Edits to a minibinder against a plant TCTP domain-containing protein

A lysine stands at the middle of the binding site on this target, a TCTP domain-containing protein from Euphyllophyta. In the starting model, nonpolar side chains of the binder lie against it while it hydrogen bonds to the binder's backbone. Around it is a helical surface of nonpolar residues, edged by more lysines and a glutamate. Every structure and binding effect described here is computed, and nothing has been measured.

Target sequence: MLVYQDLLTGDELLSDSFPYKEIENGALWEVEGKWVVTGSVDVDIGANPSAEGGGEDEGVDDQAVKVVDIVDTFRLQEQPPFDKKQFVAYIKKYIKSLSAKLEGEQQDQFKKTIEGATKYLLGKIKDLQFFVGESMHDDSTLVFAYYKDGAADPTFLYFAHGLKEIKC

Starting binder, 63 residues: SRRARREARLAALFIRLFAGDGDPRLVYLAMKLHRIMMAVRDGDWEAFDRVDLLSDSPADLQQ

The two are predicted to dock like this:
Amino acid sequence: MLVYQDLLTGDELLSDSFPYKEIENGALWEVEGKWVVTGSVDVDIGANPSAEGGGEDEGVDDQAVKVVDIVDTFRLQEQPPFDKKQFVAYIKKYIKSLSAKLEGEQQDQFKKTIEGATKYLLGKIKDLQFFVGESMHDDSTLVFAYYKDGAADPTFLYFAHGLKEIKC
Amino acid sequence: SRRARREARLAALFIRLFAGDGDPRLVYLAMKLHRIMMAVRDGDWEAFDRVDLLSDSPADLQQ
């Protein structure tokens, strides 16, 4: 029962319902997302078709909405794609903001690993989707997503040092 | 100086690997990023703050 908040804004970005793998020497968390359907049969409206004669021919069937589970659960807000210049500007601001909030070992590990994480993200920047938390605050961390070769579902990337663990 | 020339060669290698071939704006951007990362490793926030990303000029790389 752990929730991971954006250390800078307090937005909820992830929970322990979504297991993660560390990459880039612990600087990034890799989390698998999944496309899910929100218009499930649990609604029971479709179980009474005889009562609705004719209405469904008007395109009601397209109300089955597919969403990515992580995006829907944490209400992540997709941003326009960043180019390299925009990303370098973002990362400079983020490094300073995050370094000011971190202390001790967490700050030391961040300083040692942020260059590798930055290079990793820049290497795939044309393939990234970009998100922020629900508040869309100017200080929001970016959350990234991309599709691995052949994958039907997206992989999410988080800055590990930008997450605050909260026990619920 | 000898240190400055070595750093320039390392920055050029980084730019080559990272910015690809030939866009001068990406070359300057990669050099700025290299200086940001050096400042982070050194804990030198004055040097960090001096890297100006609003300019496409190499003048801020002289610091």

The binder's helix 2 lays Leu29, Leu33, Ile36, Met37 and Val40 across a patch that includes target Val88, Ile95, Thr118 and the central lysine, Lys92. Helix 1 reaches target Lys119 and Leu122, while helix 3 and the following loop gather around Lys92. Each step is compared with the baseline, meaning the best design so far, and its edits carry forward only if they improve on it.

Step 1 is F18I, in helix 1, where the binder's Phe18 rests against target Leu122. Predicted binding is unchanged. Ile18 still touches Leu122, and a backbone hydrogen bond to target Lys84 appears. A smaller aliphatic side chain seems to serve about as well as the ring.

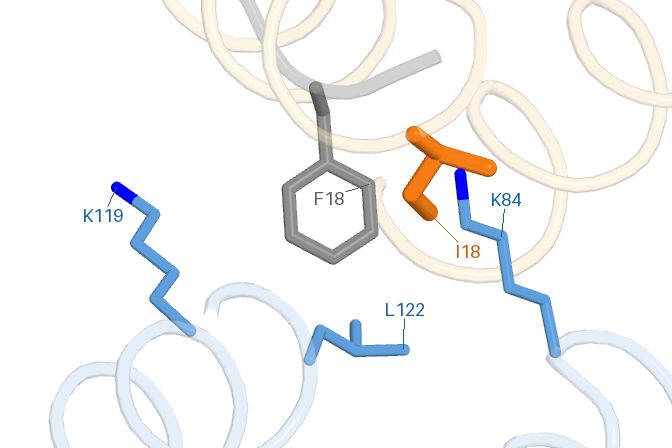
F18I beside target Lys84, Lys119 and Leu122, with the old side chain in gray, the new one in orange and target residues in blue. Dashes in these pictures mark polar contacts in a single prediction; the text goes by what most predictions agree on, which may be fewer bonds.

Step 2, V51L, changes a loop residue whose backbone hydrogen bonds to target Lys92. The edit is predicted to be tolerated, with no gain. Leu51 keeps the bond, as suits a contact made by the main chain, and binder Trp45 now also touches target Lys96.

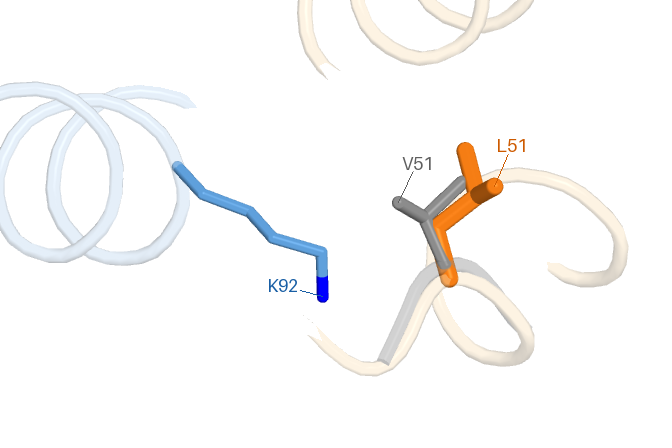
V51L with target Lys92.

Step 3 makes G20P in the loop after helix 1, where Gly20 has no lasting contact with the target. Predicted binding is improved, and the edit joins the baseline. Pro20 also stays clear of the target, so contacts do not explain the gain. Proline allows far fewer backbone shapes than glycine and may steady the turn between the first two helices.

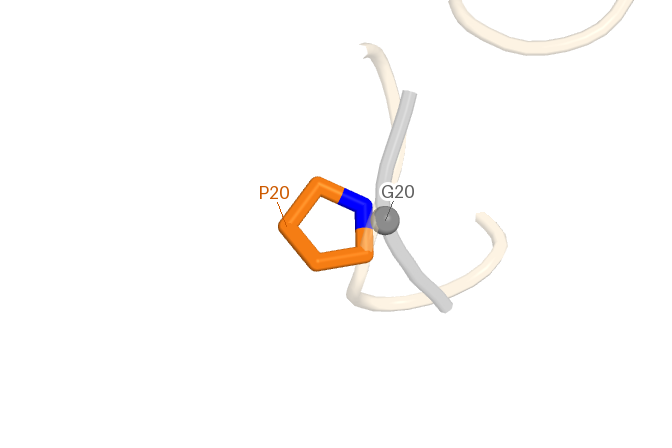
G20P, with no target residue near enough to be drawn.

Step 4 is L53P, at a loop position where leucine lies against target Val88, Ala89 and Lys92. The variant is predicted to bind more tightly and becomes the baseline. Pro53 touches the same residues, while binder Asp49 gains a backbone hydrogen bond to Lys92 and binder Leu54 settles onto Ala89. The ring probably preserves the nonpolar contact while holding the loop in a shape that fits the target helix.

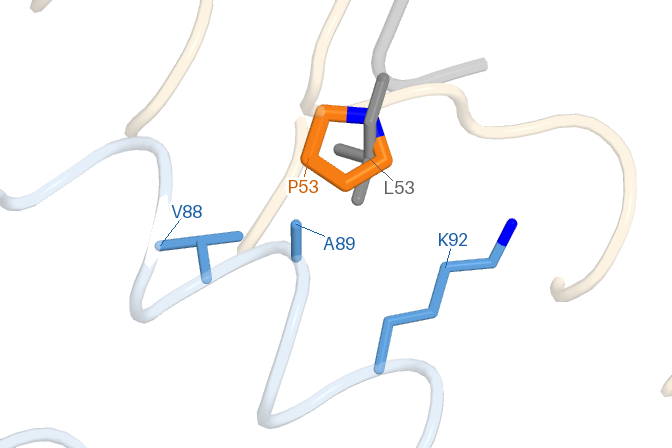
L53P with target Val88, Ala89 and Lys92.

Step 5 tries F18L. In the current baseline, Phe18 touches target Lys84 and Leu122 and makes a backbone hydrogen bond to Lys84. Predicted binding stays about the same, so Phe18 remains. Leucine reproduces those contacts, and nearby the binder's Phe14 reaches Leu122 and its Leu17 reaches target Lys119. Here too the aromatic ring appears dispensable.

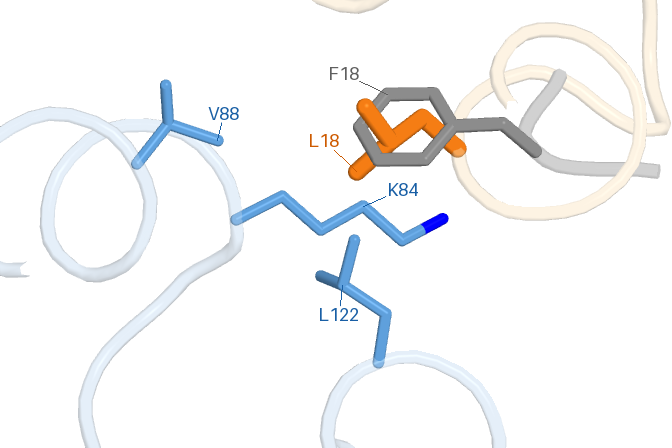
F18L with target Lys84, Val88 and Leu122.

Step 6 combines M37K/V40R/W45T. All three original residues touch target Ile95. Met37 also meets target Glu115 and Thr118, Val40 meets target Lys111, and Trp45 meets target Ser99. Predicted binding is greatly reduced, and the edits are dropped. The variant cannot be placed reliably on the target, so its contacts are unknown. Positive charges plausibly fit poorly over a nonpolar patch bordered by lysines, though the effects of the three edits cannot be separated.

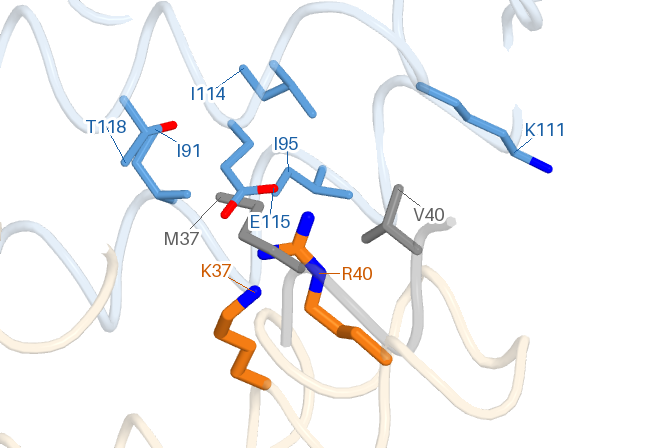
M37K and V40R, overlaid on the baseline pose, with target Ile91, Ile95, Lys111, Ile114, Glu115 and Thr118.

Step 7, F14I, replaces a helix 1 ring that leans on target Lys119. It is predicted to be damaging and is not kept. Ile14 still touches Lys119, but other contacts shift: binder Leu17 meets Lys119, binder Phe18 meets target Val88, and binder Leu26 leaves target Lys84. The shorter, beta-branched side chain may cover the lysine less well and alter how the helix sits.

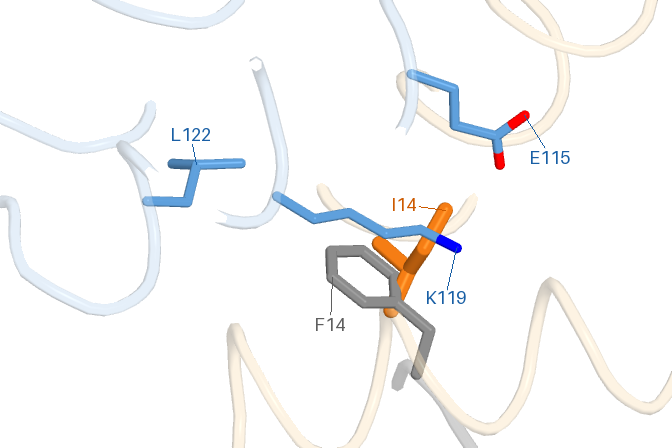
F14I with target Glu115, Lys119 and Leu122.

Step 8 is L13E, at a helix 1 position with no consistent target contact. Predicted binding is unchanged, and Leu13 stays. Glu13 forms a salt bridge with target Lys119, and binder Phe14 and Leu17 gain contacts, but binder Leu26 and Leu33 lose theirs with target Lys84 and Thr118 respectively. The gains and losses may cancel, and an exposed salt bridge is often worth little because water competes for both charges.

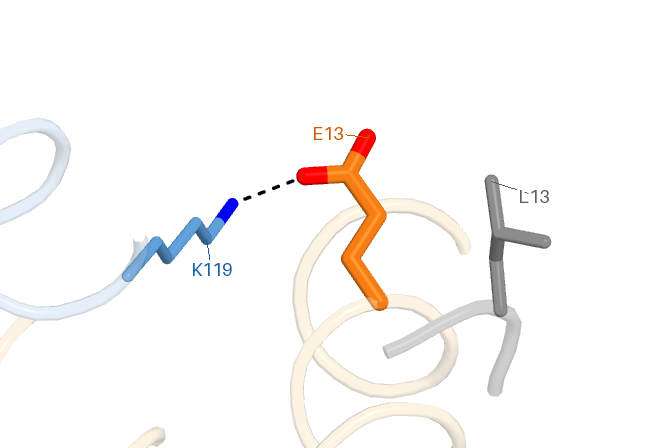
L13E with target Lys119.

Step 9 brings together L10R/F18L/W45K. Leu10 has no regular target partner, Phe18 sits against target Lys84 and Leu122, and Trp45 lies on target Ile95 and Ser99. The combination is predicted to be advantageous, and all three edits enter the baseline. Arg10 only grazes target Glu115, Leu18 keeps the contacts of Phe18, and Lys45 makes no lasting contact. Binder Phe14 now touches Glu115, and binder Leu17 touches target Lys119. Since F18L alone makes no clear difference, the gain probably involves the other edits, perhaps through attraction between Arg10 and Glu115 or a more polar binder surface. The tryptophan's contacts are evidently not essential.

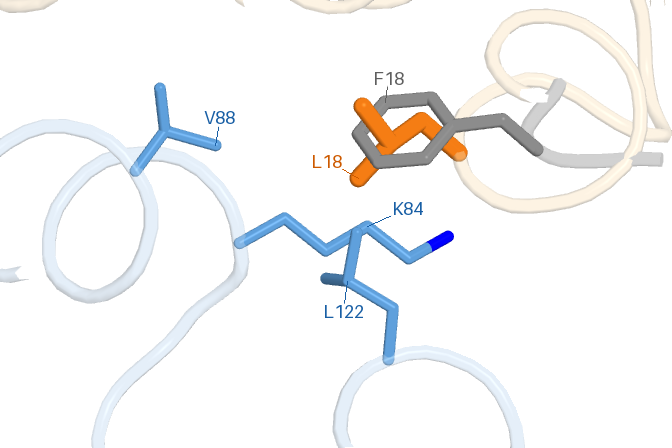
The F18L edit of step 9, with target Lys84, Val88 and Leu122.

Step 10 is L18R/F48E/V51W. Leu18 touches target Lys84 and Leu122, Phe48 lies across target Lys92, Ile95 and Lys96, and the backbones of Phe48 and Val51 hydrogen bond to Lys92. This variant is predicted to bind far more weakly and is set aside. No dependable model of the complex emerges. Charges in place of nonpolar groups at positions 18 and 48 are a likely cause, although the bulky Trp51 could also contribute.

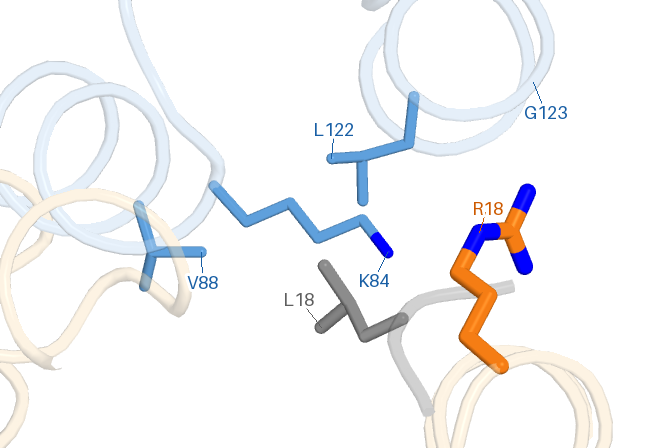
L18R, overlaid on the baseline pose, with target Lys84, Val88, Leu122 and Gly123.

Step 11 makes L13E/L26D/Y28R. In this baseline Leu13 touches target Lys119 and Leu26 touches target Lys84, while Tyr28 has no persistent contact. The set is predicted to be tolerated without benefit, so the baseline stands. Glu13 and Asp26 form salt bridges with those same lysines, and Arg28 stays off the target. Lysine offers both a hydrocarbon stem and a charged tip, and at these edge positions either seems an equally good partner.

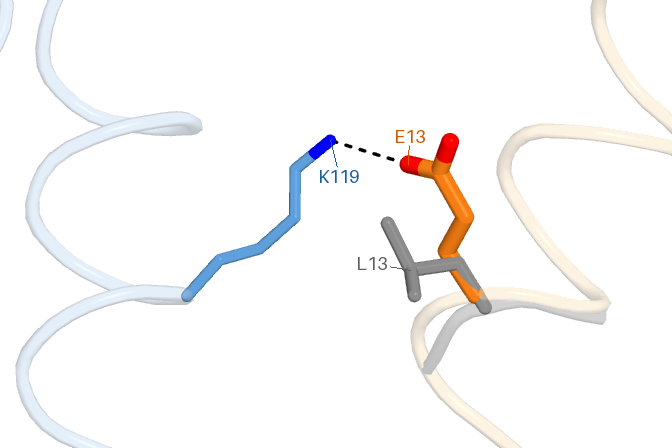
The L13E edit of step 11, with target Lys119.

Step 12 tries L18M/L33Q/R41Y. Leu18 contacts target Lys84 and Leu122, Leu33 sits on target Val88 and Thr118, and Arg41 makes a salt bridge with target Glu115. Predicted binding is sharply reduced, and the baseline is retained. The binder's placement is too uncertain to read contacts from. A polar amide in the nonpolar centre and the loss of the salt bridge are both plausible causes. Methionine is less suspect, since position 18 accepts several nonpolar side chains.

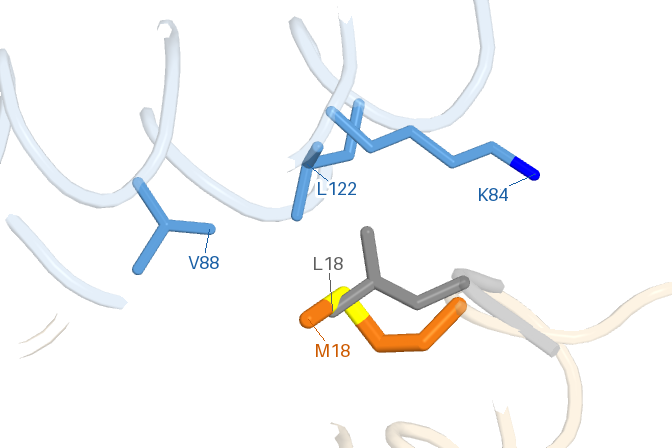
L18M, overlaid on the baseline pose, with target Lys84, Val88 and Leu122.

Step 13 is M37H/F48L/V51Y. Met37 and Phe48 both help cover target Ile95, and Phe48 and Val51 hold target Lys92 through their backbones. The edits are predicted to be severely damaging and are discarded. With no trustworthy bound structure, the reason is conjecture: a more polar histidine and a smaller leucine may leave Ile95 poorly covered, and tyrosine may crowd the loop.

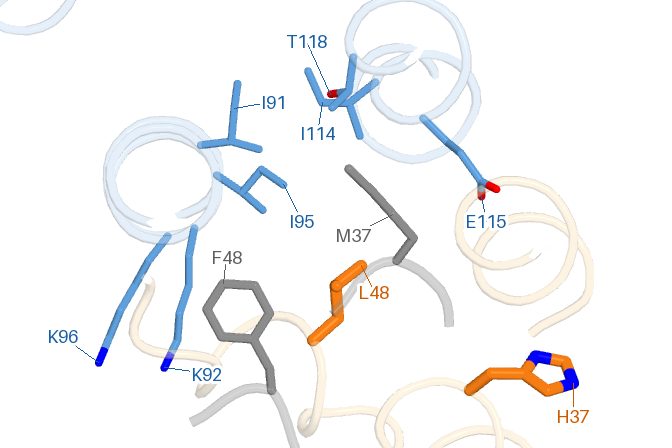
M37H and F48L, overlaid on the baseline pose, with target Ile91, Lys92, Ile95, Lys96, Ile114, Glu115 and Thr118.

Step 14 combines I36A/R41P/D49N. Ile36 lies against target Lys92, Arg41 pairs with target Glu115, and Asp49 pairs with target Lys96 while its backbone bonds to Lys92. Much weaker binding is predicted, and none of the edits is kept. The variant finds no well-defined position on the target. Together the edits remove both salt-bridging charges and shrink a side chain beside Lys92, and a proline within helix 2 may distort it. Any of these could be responsible.

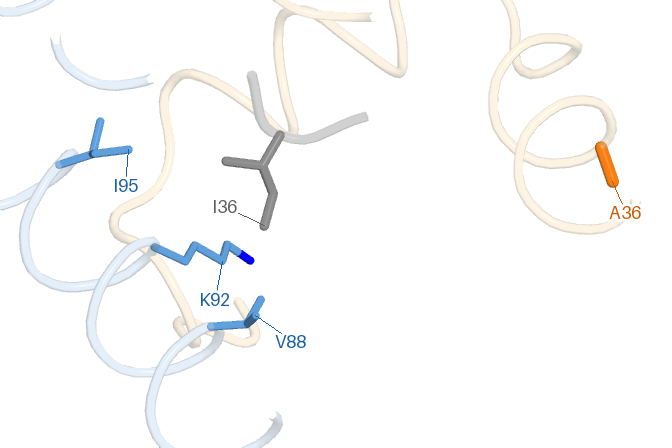
I36A, overlaid on the baseline pose, with target Val88, Lys92 and Ile95.

Step 15, L17M, changes a helix 1 leucine that touches target Lys119. Predicted binding is essentially unchanged, and Leu17 stays. The longer methionine reaches target Leu122 as well as Lys119, while binder Leu26 loses contact with target Lys84, which may be an even trade.

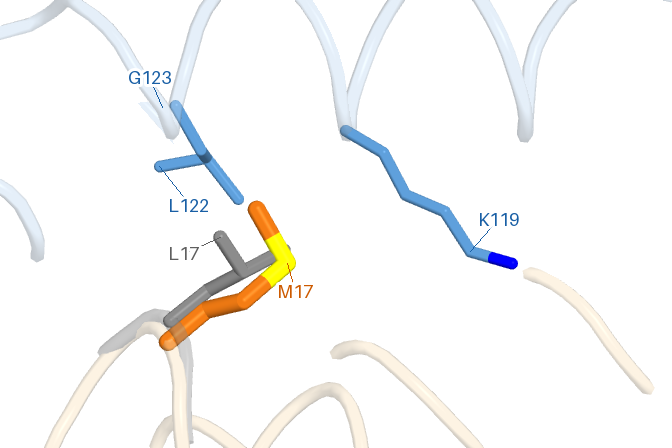
L17M with target Lys119, Leu122 and Gly123.

Step 16 is V40Q/D49M/L54D. Val40 touches target Ile95 and Lys111, Asp49 engages target Lys92 and Lys96, and Leu54 rests on target Lys85 and Ala89. The variant is predicted to bind much more weakly, leaving the baseline as it is. Its bound arrangement is unresolved. Two nonpolar contact residues turn polar and the acid facing Lys96 disappears, so the loss may have several sources.

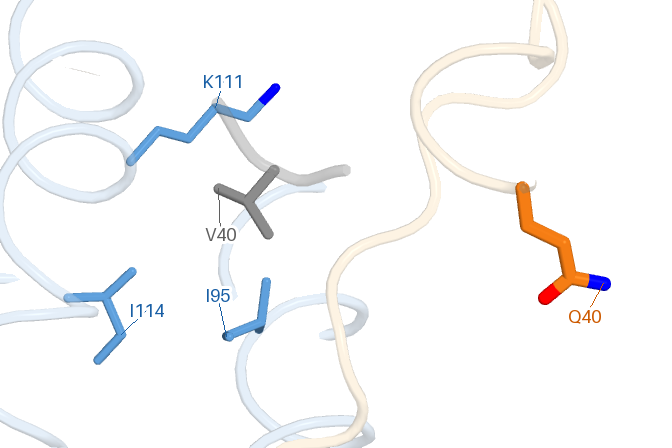
V40Q, overlaid on the baseline pose, with target Ile95, Lys111 and Ile114.

The best design of the series is the baseline set at step 9, carrying L10R/F18L/G20P/W45K/L53P. Its predicted binding is greatly improved over the start, and its interface is modelled with confidence.

Final binder: SRRARREARRAALFIRLLAPDGDPRLVYLAMKLHRIMMAVRDGDKEAFDRVDPLSDSPADLQQ

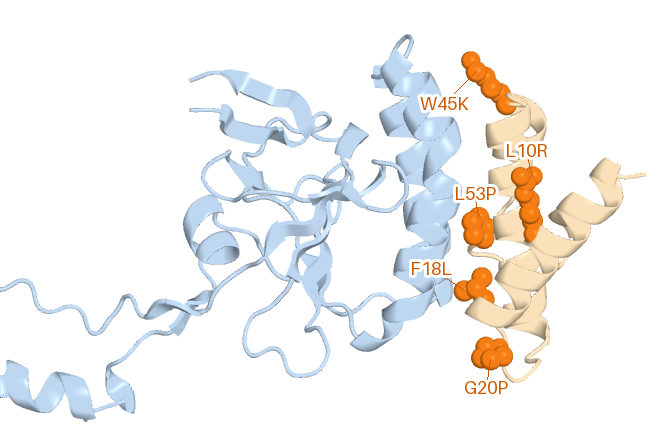
The final complex, with the target in pale blue, the binder in pale orange and side chains that differ from the start as orange spheres.

Against this target, the predictions favor a continuous nonpolar face over target Val88, Ile95, Thr118 and the stem of Lys92, supplied by binder Leu29, Leu33, Ile36, Met37, Val40 and Phe48. The binder's backbone at positions 48, 49 and 51 hydrogen bonds to Lys92, and its Arg41, Asp49 and Asp56 pair with target Glu115, Lys96 and Lys85 respectively. On helix 1, position 14 does better with phenylalanine than isoleucine, whereas position 18 accepts phenylalanine, isoleucine or leucine. Proline is favored at loop positions 20 and 53, and position 45 needs no aromatic ring.

Extra salt bridges to the lysines at the edge bring no predicted gain. What the predictions disfavor most are combinations that make the central side chains polar, charged or smaller, some of which also remove existing salt bridges or put proline in a helix. Because those edits come in groups, the warning applies to the central face as a whole and does not single out any one residue.